# Minibinder mutations against a Lactobacillales eL8/eL30/eS12/Gadd45 domain protein

The target was a ribosomal protein eL8/eL30/eS12/Gadd45 domain-containing protein from Lactobacillales.

Target sequence: MESIDKKKALNLLGMATRARKLISGEEQVLQSIQKEKVNLVICTTNSSENTVKKIKNKCEYYEIPFIQQFTTEEVSQAIGKQRSIIAIADQGFTKSLMKMKGFNDMNE

Starting binder sequence: SNPDVGAMRADVQRQLAEVEALIKKVAGMLKTGSLKGAAARLLERVKVRQRSAERGGITRDQLESLEEQIQDARREIEEIVRKEAAAQ

Structure prediction before any mutation:
């Protein structure tokens, strides 16, 4: 993801937080996936393998898009909380993020 | 082949068949249209998992993932039943 688009994406996460359209924290995100109240789940690139596997498995079952992007530090600074797992509960914010160059590339 | 994986696979297949039968029973009892749709979607999710459990070379990690998804399916059935009861 190019640095200009990364800044825009992280700013959008901050905007989603202020609009109360961002859910954060492993337990809260898992519960929201199960209730099908989220449009997109993001795990940070430095999340543990076991955490990623658990979240990805839920997303697969409930057919929710799953993406690994940003470091935990980058997300935490953008949303004002120390978090490595977040979800977007809004189609508009999700569409804006998915249009950004490099955001929805295949994860490594 | 590893006998532990074979036994685990058989157990996962058994649980998926149990869940499938339960969804079909619940679906036949539903009167609420949106819940009928939810039950149909749930049945399809379970059928996909049945096909996954039948694949040759399935790993222990994949079977563990299926076990978690079976618990998700059971939770969804319970939720459909609760919503139908509340709608009556």
């Amino acid at each position: 993801m190019e640095s200009i688009d990364k800044k825009k994406a992280l700013n959008l996460l901050g905007m989603a937080t202020r609009a109360r359209k961002l859910i954060s924290g492993e337990e809260q995100v898992l519960q929201s996936i199960q209730k099908e109240k989220v449009n997109l789940v993001i795990c940070t690139t430095n999340s543990s393998e076991n955490t990623v596997k658990k979240i990805k498995n839920k997303c697969e079952y409930y057919e929710i898009p799953f993406i690994q992007q940003f470091t935990t530090e980058e997300v935490s600074q953008a949303i004002g909380k120390q978090r490595s797992i977040i979800a977007i509960a809004d189609q508009g914010f999700t569409k804006s993020l998915m249009k950004m160059k490099g955001f929805n590339d295949m994860n490594e | 082949s590893n006998p532990d994986v074979g036994a685990m696979r058989a157990d996962v297949q058994r649980q998926l068949a149990e869940v499938e039968a339960l969804i079909k029973k619940v679906a036949g009892m539903l009167k609420t249209g949106s819940l009928k749709g939810a039950a149909a979607r749930l049945l399809e999710r379970v059928k996909v998992r049945q096909r996954s459990a039948e694949r040759g070379g399935i790993t222990r990690d994949q079977l563990e993932s299926l076990e978690e998804q079976i618990q998700d399916a059971r939770r969804e059935i319970e939720e459909i039943v609760r919503k139908e009861a509340a709608a009556q």

Every structure and binding effect described here was computed, not measured.

## R41M and R49P

With R41M and R49P, predicted affinity fell sharply from that of the starting design. On binder helix 2, Arg41 had lacked a lasting target contact, while Arg49 had rested against target Tyr61 and hydrogen-bonded to the Glu60 backbone. The variant could not be placed reliably, possibly because proline both removed those contacts and distorted the helix.

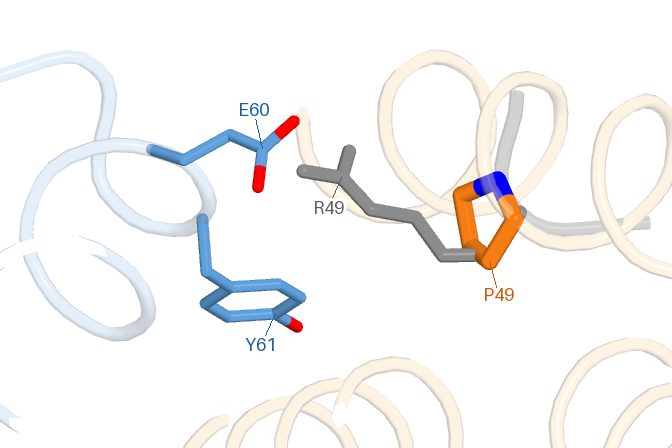
R49P is overlaid on the earlier pose, with the old side chain gray, the new one orange, and target Glu60 and Tyr61 blue. Dashes in these pictures mark polar contacts in a single prediction; the discussion ignores those that don't recur across predictions.

## R45Y and R49H

R45Y with R49H was strongly disfavored by the calculation. Binder Arg45, also on helix 2, had formed a salt bridge with target Glu36, hydrogen-bonded to the Tyr61 backbone and lain against Tyr61 and Tyr62. No convincing complex emerged, and the rings probably could not replace the reach and charge of the arginines.

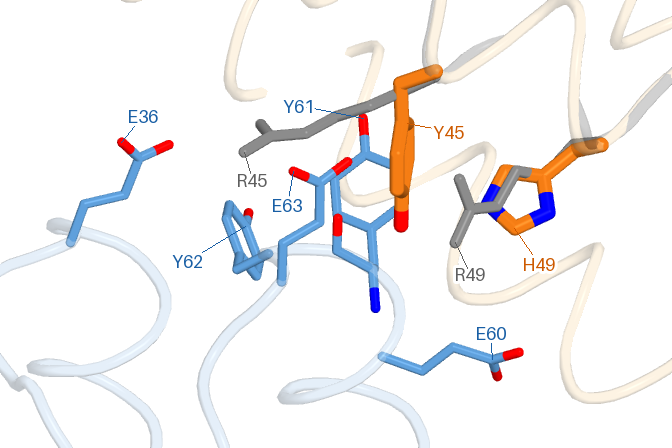
R45Y and R49H are overlaid on the earlier pose beside target Glu36, Glu60, Tyr61 and Tyr62.

## E68N and R75Q

Predicted affinity was lower with E68N and R75Q. On binder helix 3, Glu68 had hydrogen-bonded to target Asn57, and Arg75 had sat near the like charge of target Lys58. Shortening residue 68 may have outweighed any relief from repulsion, but the modelled complex was too uncertain to tell.

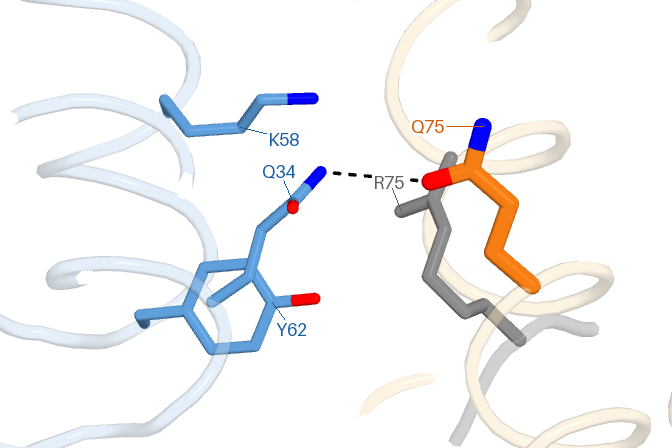
R75Q is shown with target Gln34, Lys58 and Tyr62.

## D61S and E76Y

The variant carrying D61S and E76Y was predicted to bind far worse. On binder helix 3, Asp61 had paired with target Lys53, and Glu76 had hydrogen-bonded to target Tyr61 despite the nearby negative charge of target Glu36. Without a dependable model of the complex, the lost charge pair and tyrosine's bulk both remained plausible causes.

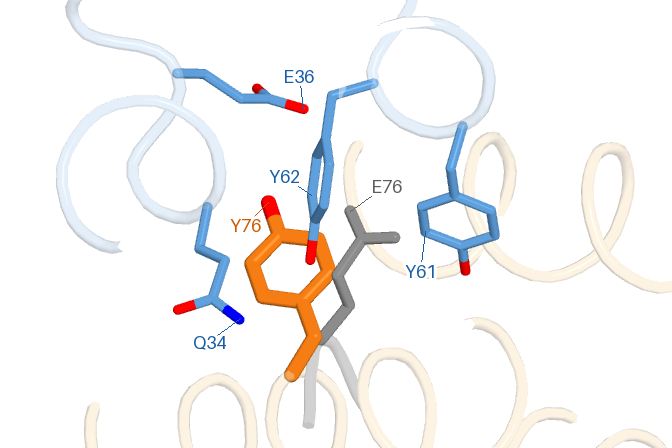
E76Y appears beside target Gln34, Glu36, Tyr61 and Tyr62.

## L42F and E68D

L42F plus E68D was predicted to be highly deleterious. Binder Leu42, on helix 2, had only grazed target Tyr61. Phenylalanine may have crowded that spot, or the shorter Asp68 may have fallen short of target Asn57, though the variant's placement was unresolved.

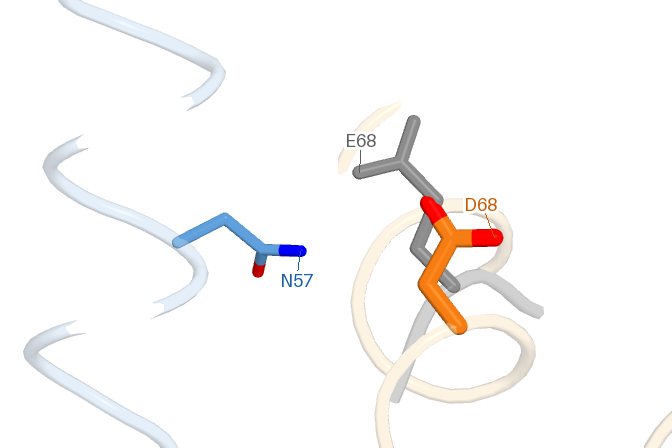
E68D is superimposed on the earlier pose next to target Asn57.

## L42R and E76G

Predicted affinity was much lower with L42R and E76G, and no trustworthy arrangement was found. Glycine could not supply the side-chain hydrogen bond from binder Glu76 to target Tyr61 and may have loosened helix 3. Arg42 also introduced charge where leucine had brushed that ring.

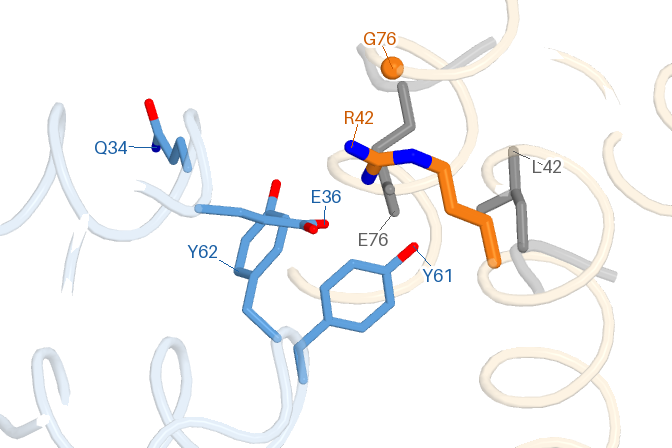
L42R and E76G are overlaid on the earlier pose near target Glu36, Tyr61 and Tyr62.

## S52K and E54A

Predicted affinity rose with S52K and E54A, and this variant replaced the start as the working design. Binder Ser52, on helix 2, had made no persistent contact, whereas Lys52 reached target Glu60 to form a salt bridge. Binder residue 54 had no steady partner before or after. The new bridge was the likelier explanation, although neither mutation was tested alone.

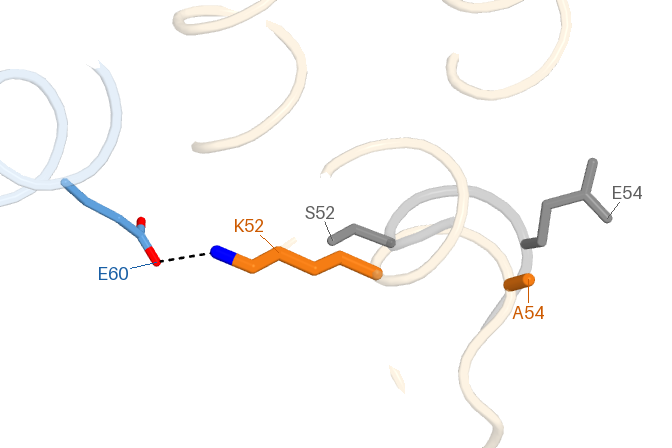
S52K and E54A are shown with target Glu60.

## R45Y and R75S

The calculation strongly disfavored adding R45Y and R75S to the working design. Serine removed a positive charge near target Lys58, but tyrosine could not reproduce the salt bridge from binder Arg45 to target Glu36. As with the earlier Tyr45 variant, the complex was poorly defined, casting suspicion on the shared mutation.

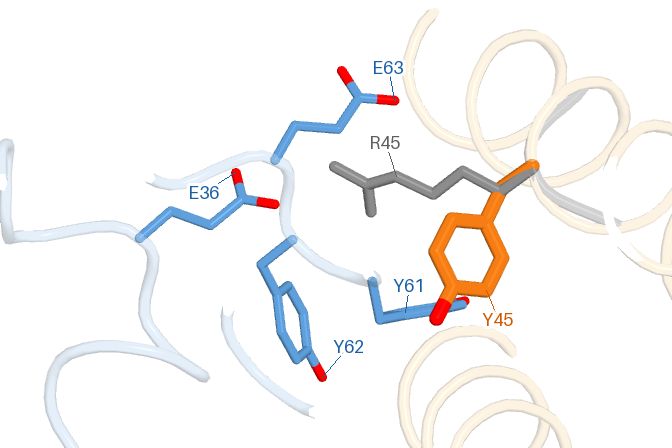
R45Y is laid over the earlier pose beside target Glu36, Tyr61, Tyr62 and Glu63.

## R75H and E76D

R75H with E76D was predicted to be beneficial, and both joined the working design. Binder His75 settled against target Gln34, where arginine had faced the positive Lys58. Binder Glu76 had hydrogen-bonded to target Tyr61 close to Glu36, while the shorter Asp76 touched and hydrogen-bonded to target Tyr62. Easing both repulsions probably helped, even though binder Asp72 lost some packing against target Lys58.

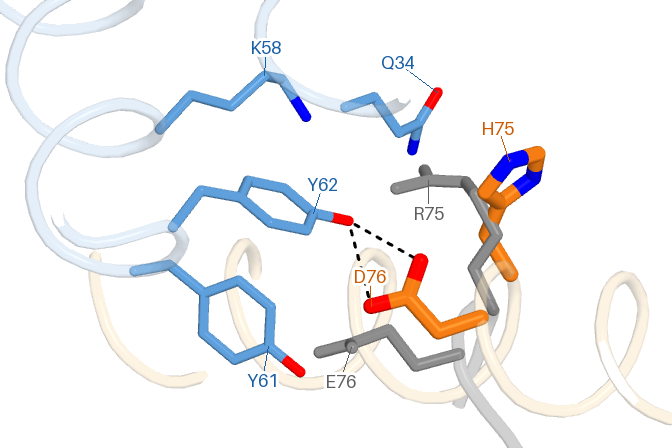
R75H and E76D appear with target Gln34, Lys58, Tyr61 and Tyr62.

## R49N and Q69T

With R49N and Q69T, predicted affinity fell steeply. Binder Arg49 and Gln69 had both leaned on target Tyr61, and Gln69, on helix 3, had hydrogen-bonded to target Glu60 and to the side chain and backbone of Asn57. The variant had no reliable placement, perhaps because the shorter residues could not span those distances.

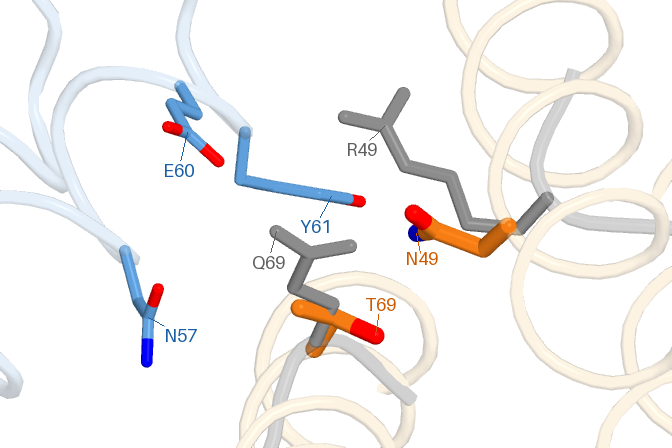
R49N and Q69T are shown near target Asn57, Glu60 and Tyr61.

## R45K and E68F

The R45K and E68F variant was predicted to bind much worse. Binder Lys45 kept arginine's contacts with target Tyr61 but lost Glu36 and Tyr62, suggesting that charge alone was insufficient. Binder Phe68 traded a hydrogen bond to target Asn57 for packing against Lys53 and Asn57.

Elsewhere, the salt bridge from binder Asp61 to target Lys53 disappeared and the hydrogen bonds around target Asn57 rearranged. New contacts from binder Ala73 and Asp76 to target Tyr61 apparently did not compensate.

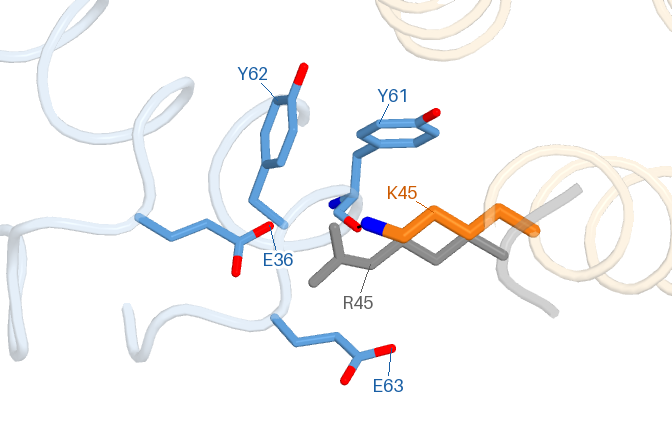
R45K appears beside target Glu36, Tyr61, Tyr62 and Glu63.

## D72P and H75G

D72P and H75G together were predicted to be severely deleterious. Binder Asp72 had formed a salt bridge with target Lys58 and nestled against Tyr61 and Tyr62, while His75 had met target Gln34. Proline and glycine removed those side chains and probably destabilized helix 3. No credible complex was obtained.

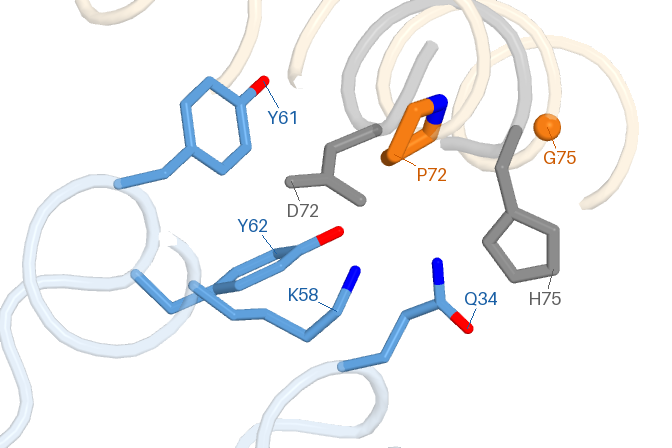
D72P and H75G are overlaid on the earlier pose with target Gln34, Lys58, Tyr61 and Tyr62.

## R49E and Q69N

R49E with Q69N lowered predicted affinity. Both new residues still touched target Tyr61, and binder Asn69 kept a hydrogen bond to target Asn57, but not to its backbone or to Glu60. Binder Ser65 also lost its backbone hydrogen bond to target Asn57, and Asp72 its contact with target Tyr61. Shorter reach, or an added negative charge near target Glu60, could have been responsible.

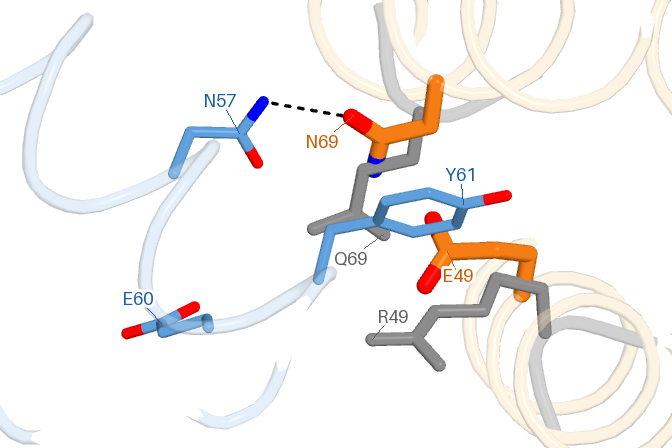
R49E and Q69N are shown with target Asn57, Glu60 and Tyr61.

## R45V and D72T

The calculation heavily disfavored R45V with D72T and left the binding geometry uncertain. The mutations removed the charges that had paired with target Glu36 and Lys58. Both replacements were also beta-branched, a shape that generally suits helices less well.

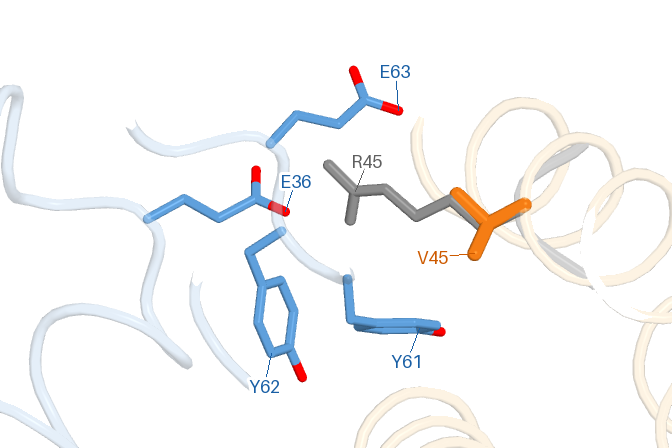
R45V is superimposed on the earlier pose near target Glu36, Tyr61, Tyr62 and Glu63.

## K52R and H75S

Predicted affinity fell with K52R and H75S. Binder Arg52 preserved the salt bridge to target Glu60, but Ser75 lost histidine's contact with target Gln34. That loss seemed the likelier cause, despite a new hydrogen bond from binder Asp76 to target Tyr61.

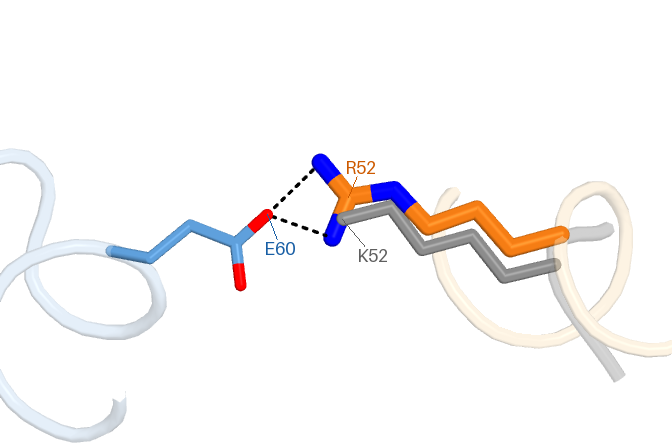
K52R appears next to target Glu60.

## A7E and D72T

A7E with D72T gave a far lower predicted affinity. Binder residue 7, on helix 1, had no lasting target contact in either form. Thr72 stayed against target Tyr61 and Tyr62, but offered Lys58 a hydrogen bond in place of a salt bridge.

Binder Arg45 also lost its bond to the target Tyr61 backbone, and His75 its contact with target Gln34. Binder Asp76 gained a hydrogen bond to target Tyr61 but no longer lay against Tyr62. This suggested that Asp72 helped position the surrounding interface.

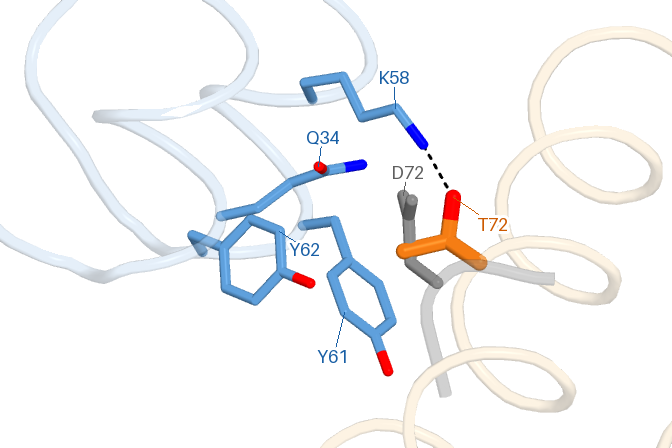
D72T is shown among target Gln34, Lys58, Tyr61 and Tyr62.

## L42V and E44R

The variant with L42V and E44R was predicted to bind better and became the working design. On binder helix 2, Glu44 had lacked a steady partner, while Arg44 formed a salt bridge with target Glu63. Val42, like leucine, only skimmed target Tyr61, and binder Ala73 came to rest against that ring. The charge reversal plausibly helped, but a contribution from the smaller valine could not be excluded.

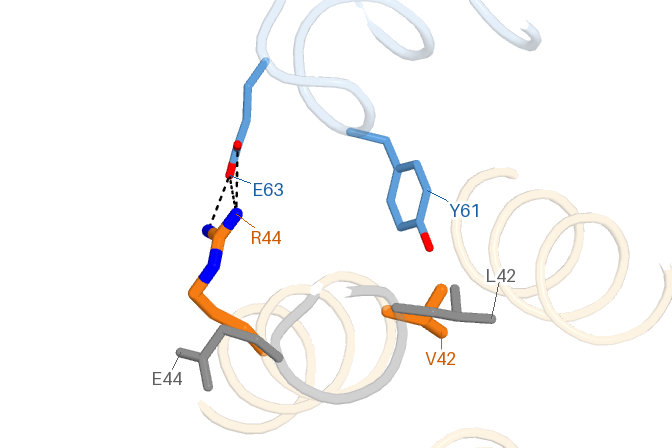
L42V and E44R appear with target Tyr61 and Glu63.

## Q69T and H75P

Q69T with H75P was strongly disfavored by the calculation, which could not settle on a bound arrangement. Threonine probably lacked the reach of binder Gln69 toward target Asn57 and Glu60. Proline removed the histidine beside target Gln34 and may have bent helix 3.

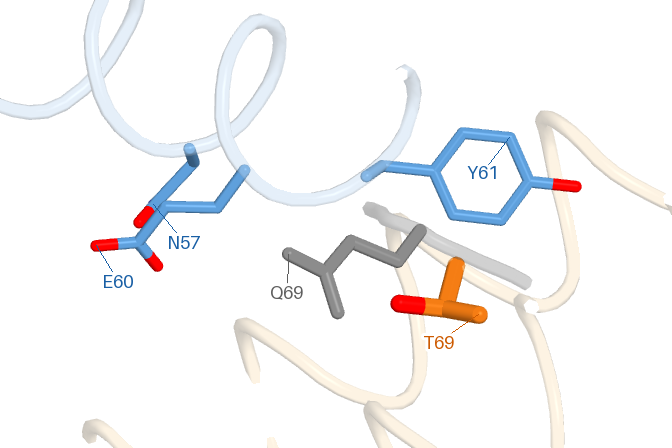
Q69T is overlaid on the earlier pose beside target Asn57, Glu60 and Tyr61.

## The final design and what the predictions favored

The best design carried L42V, E44R, S52K, E54A, R75H and E76D. Its predicted affinity was far higher than that of the start, and its interface was modelled with confidence.

Final binder sequence: SNPDVGAMRADVQRQLAEVEALIKKVAGMLKTGSLKGAAARVLRRVKVRQRKAARGGITRDQLESLEEQIQDARHDIEEIVRKEAAAQ

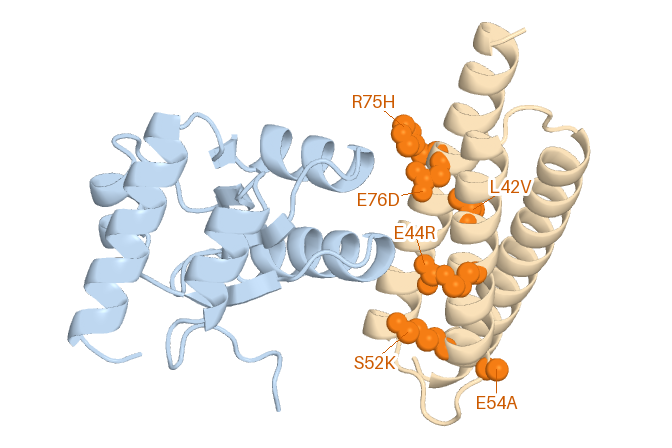
The whole final complex shows the target in pale blue, the binder in pale orange and the mutated side chains as orange spheres.

The predictions favored long, positive side chains on binder helix 2, facing the target's glutamates. In the final model, binder Arg41 paired with target Glu36, Arg44 with Glu63, Arg45 with both, and Lys52 with Glu60. Binder Arg45 and Arg49 also lay against target Tyr61 and hydrogen-bonded to the target backbone.

On binder helix 3, they favored polar residues of the appropriate length: Glu68 and Gln69 for target Asn57, a negative Asp72 for target Lys58, His75 against target Gln34, and a short Asp76 for target Tyr62.

Disfavored variants included those that replaced binder Arg45 (even with lysine), Arg49 or Glu68, shortened Gln69, removed the charge of Asp72, or put proline or glycine into the contacting helices. Because mutations always came in pairs, these preferences for individual positions remained inferences.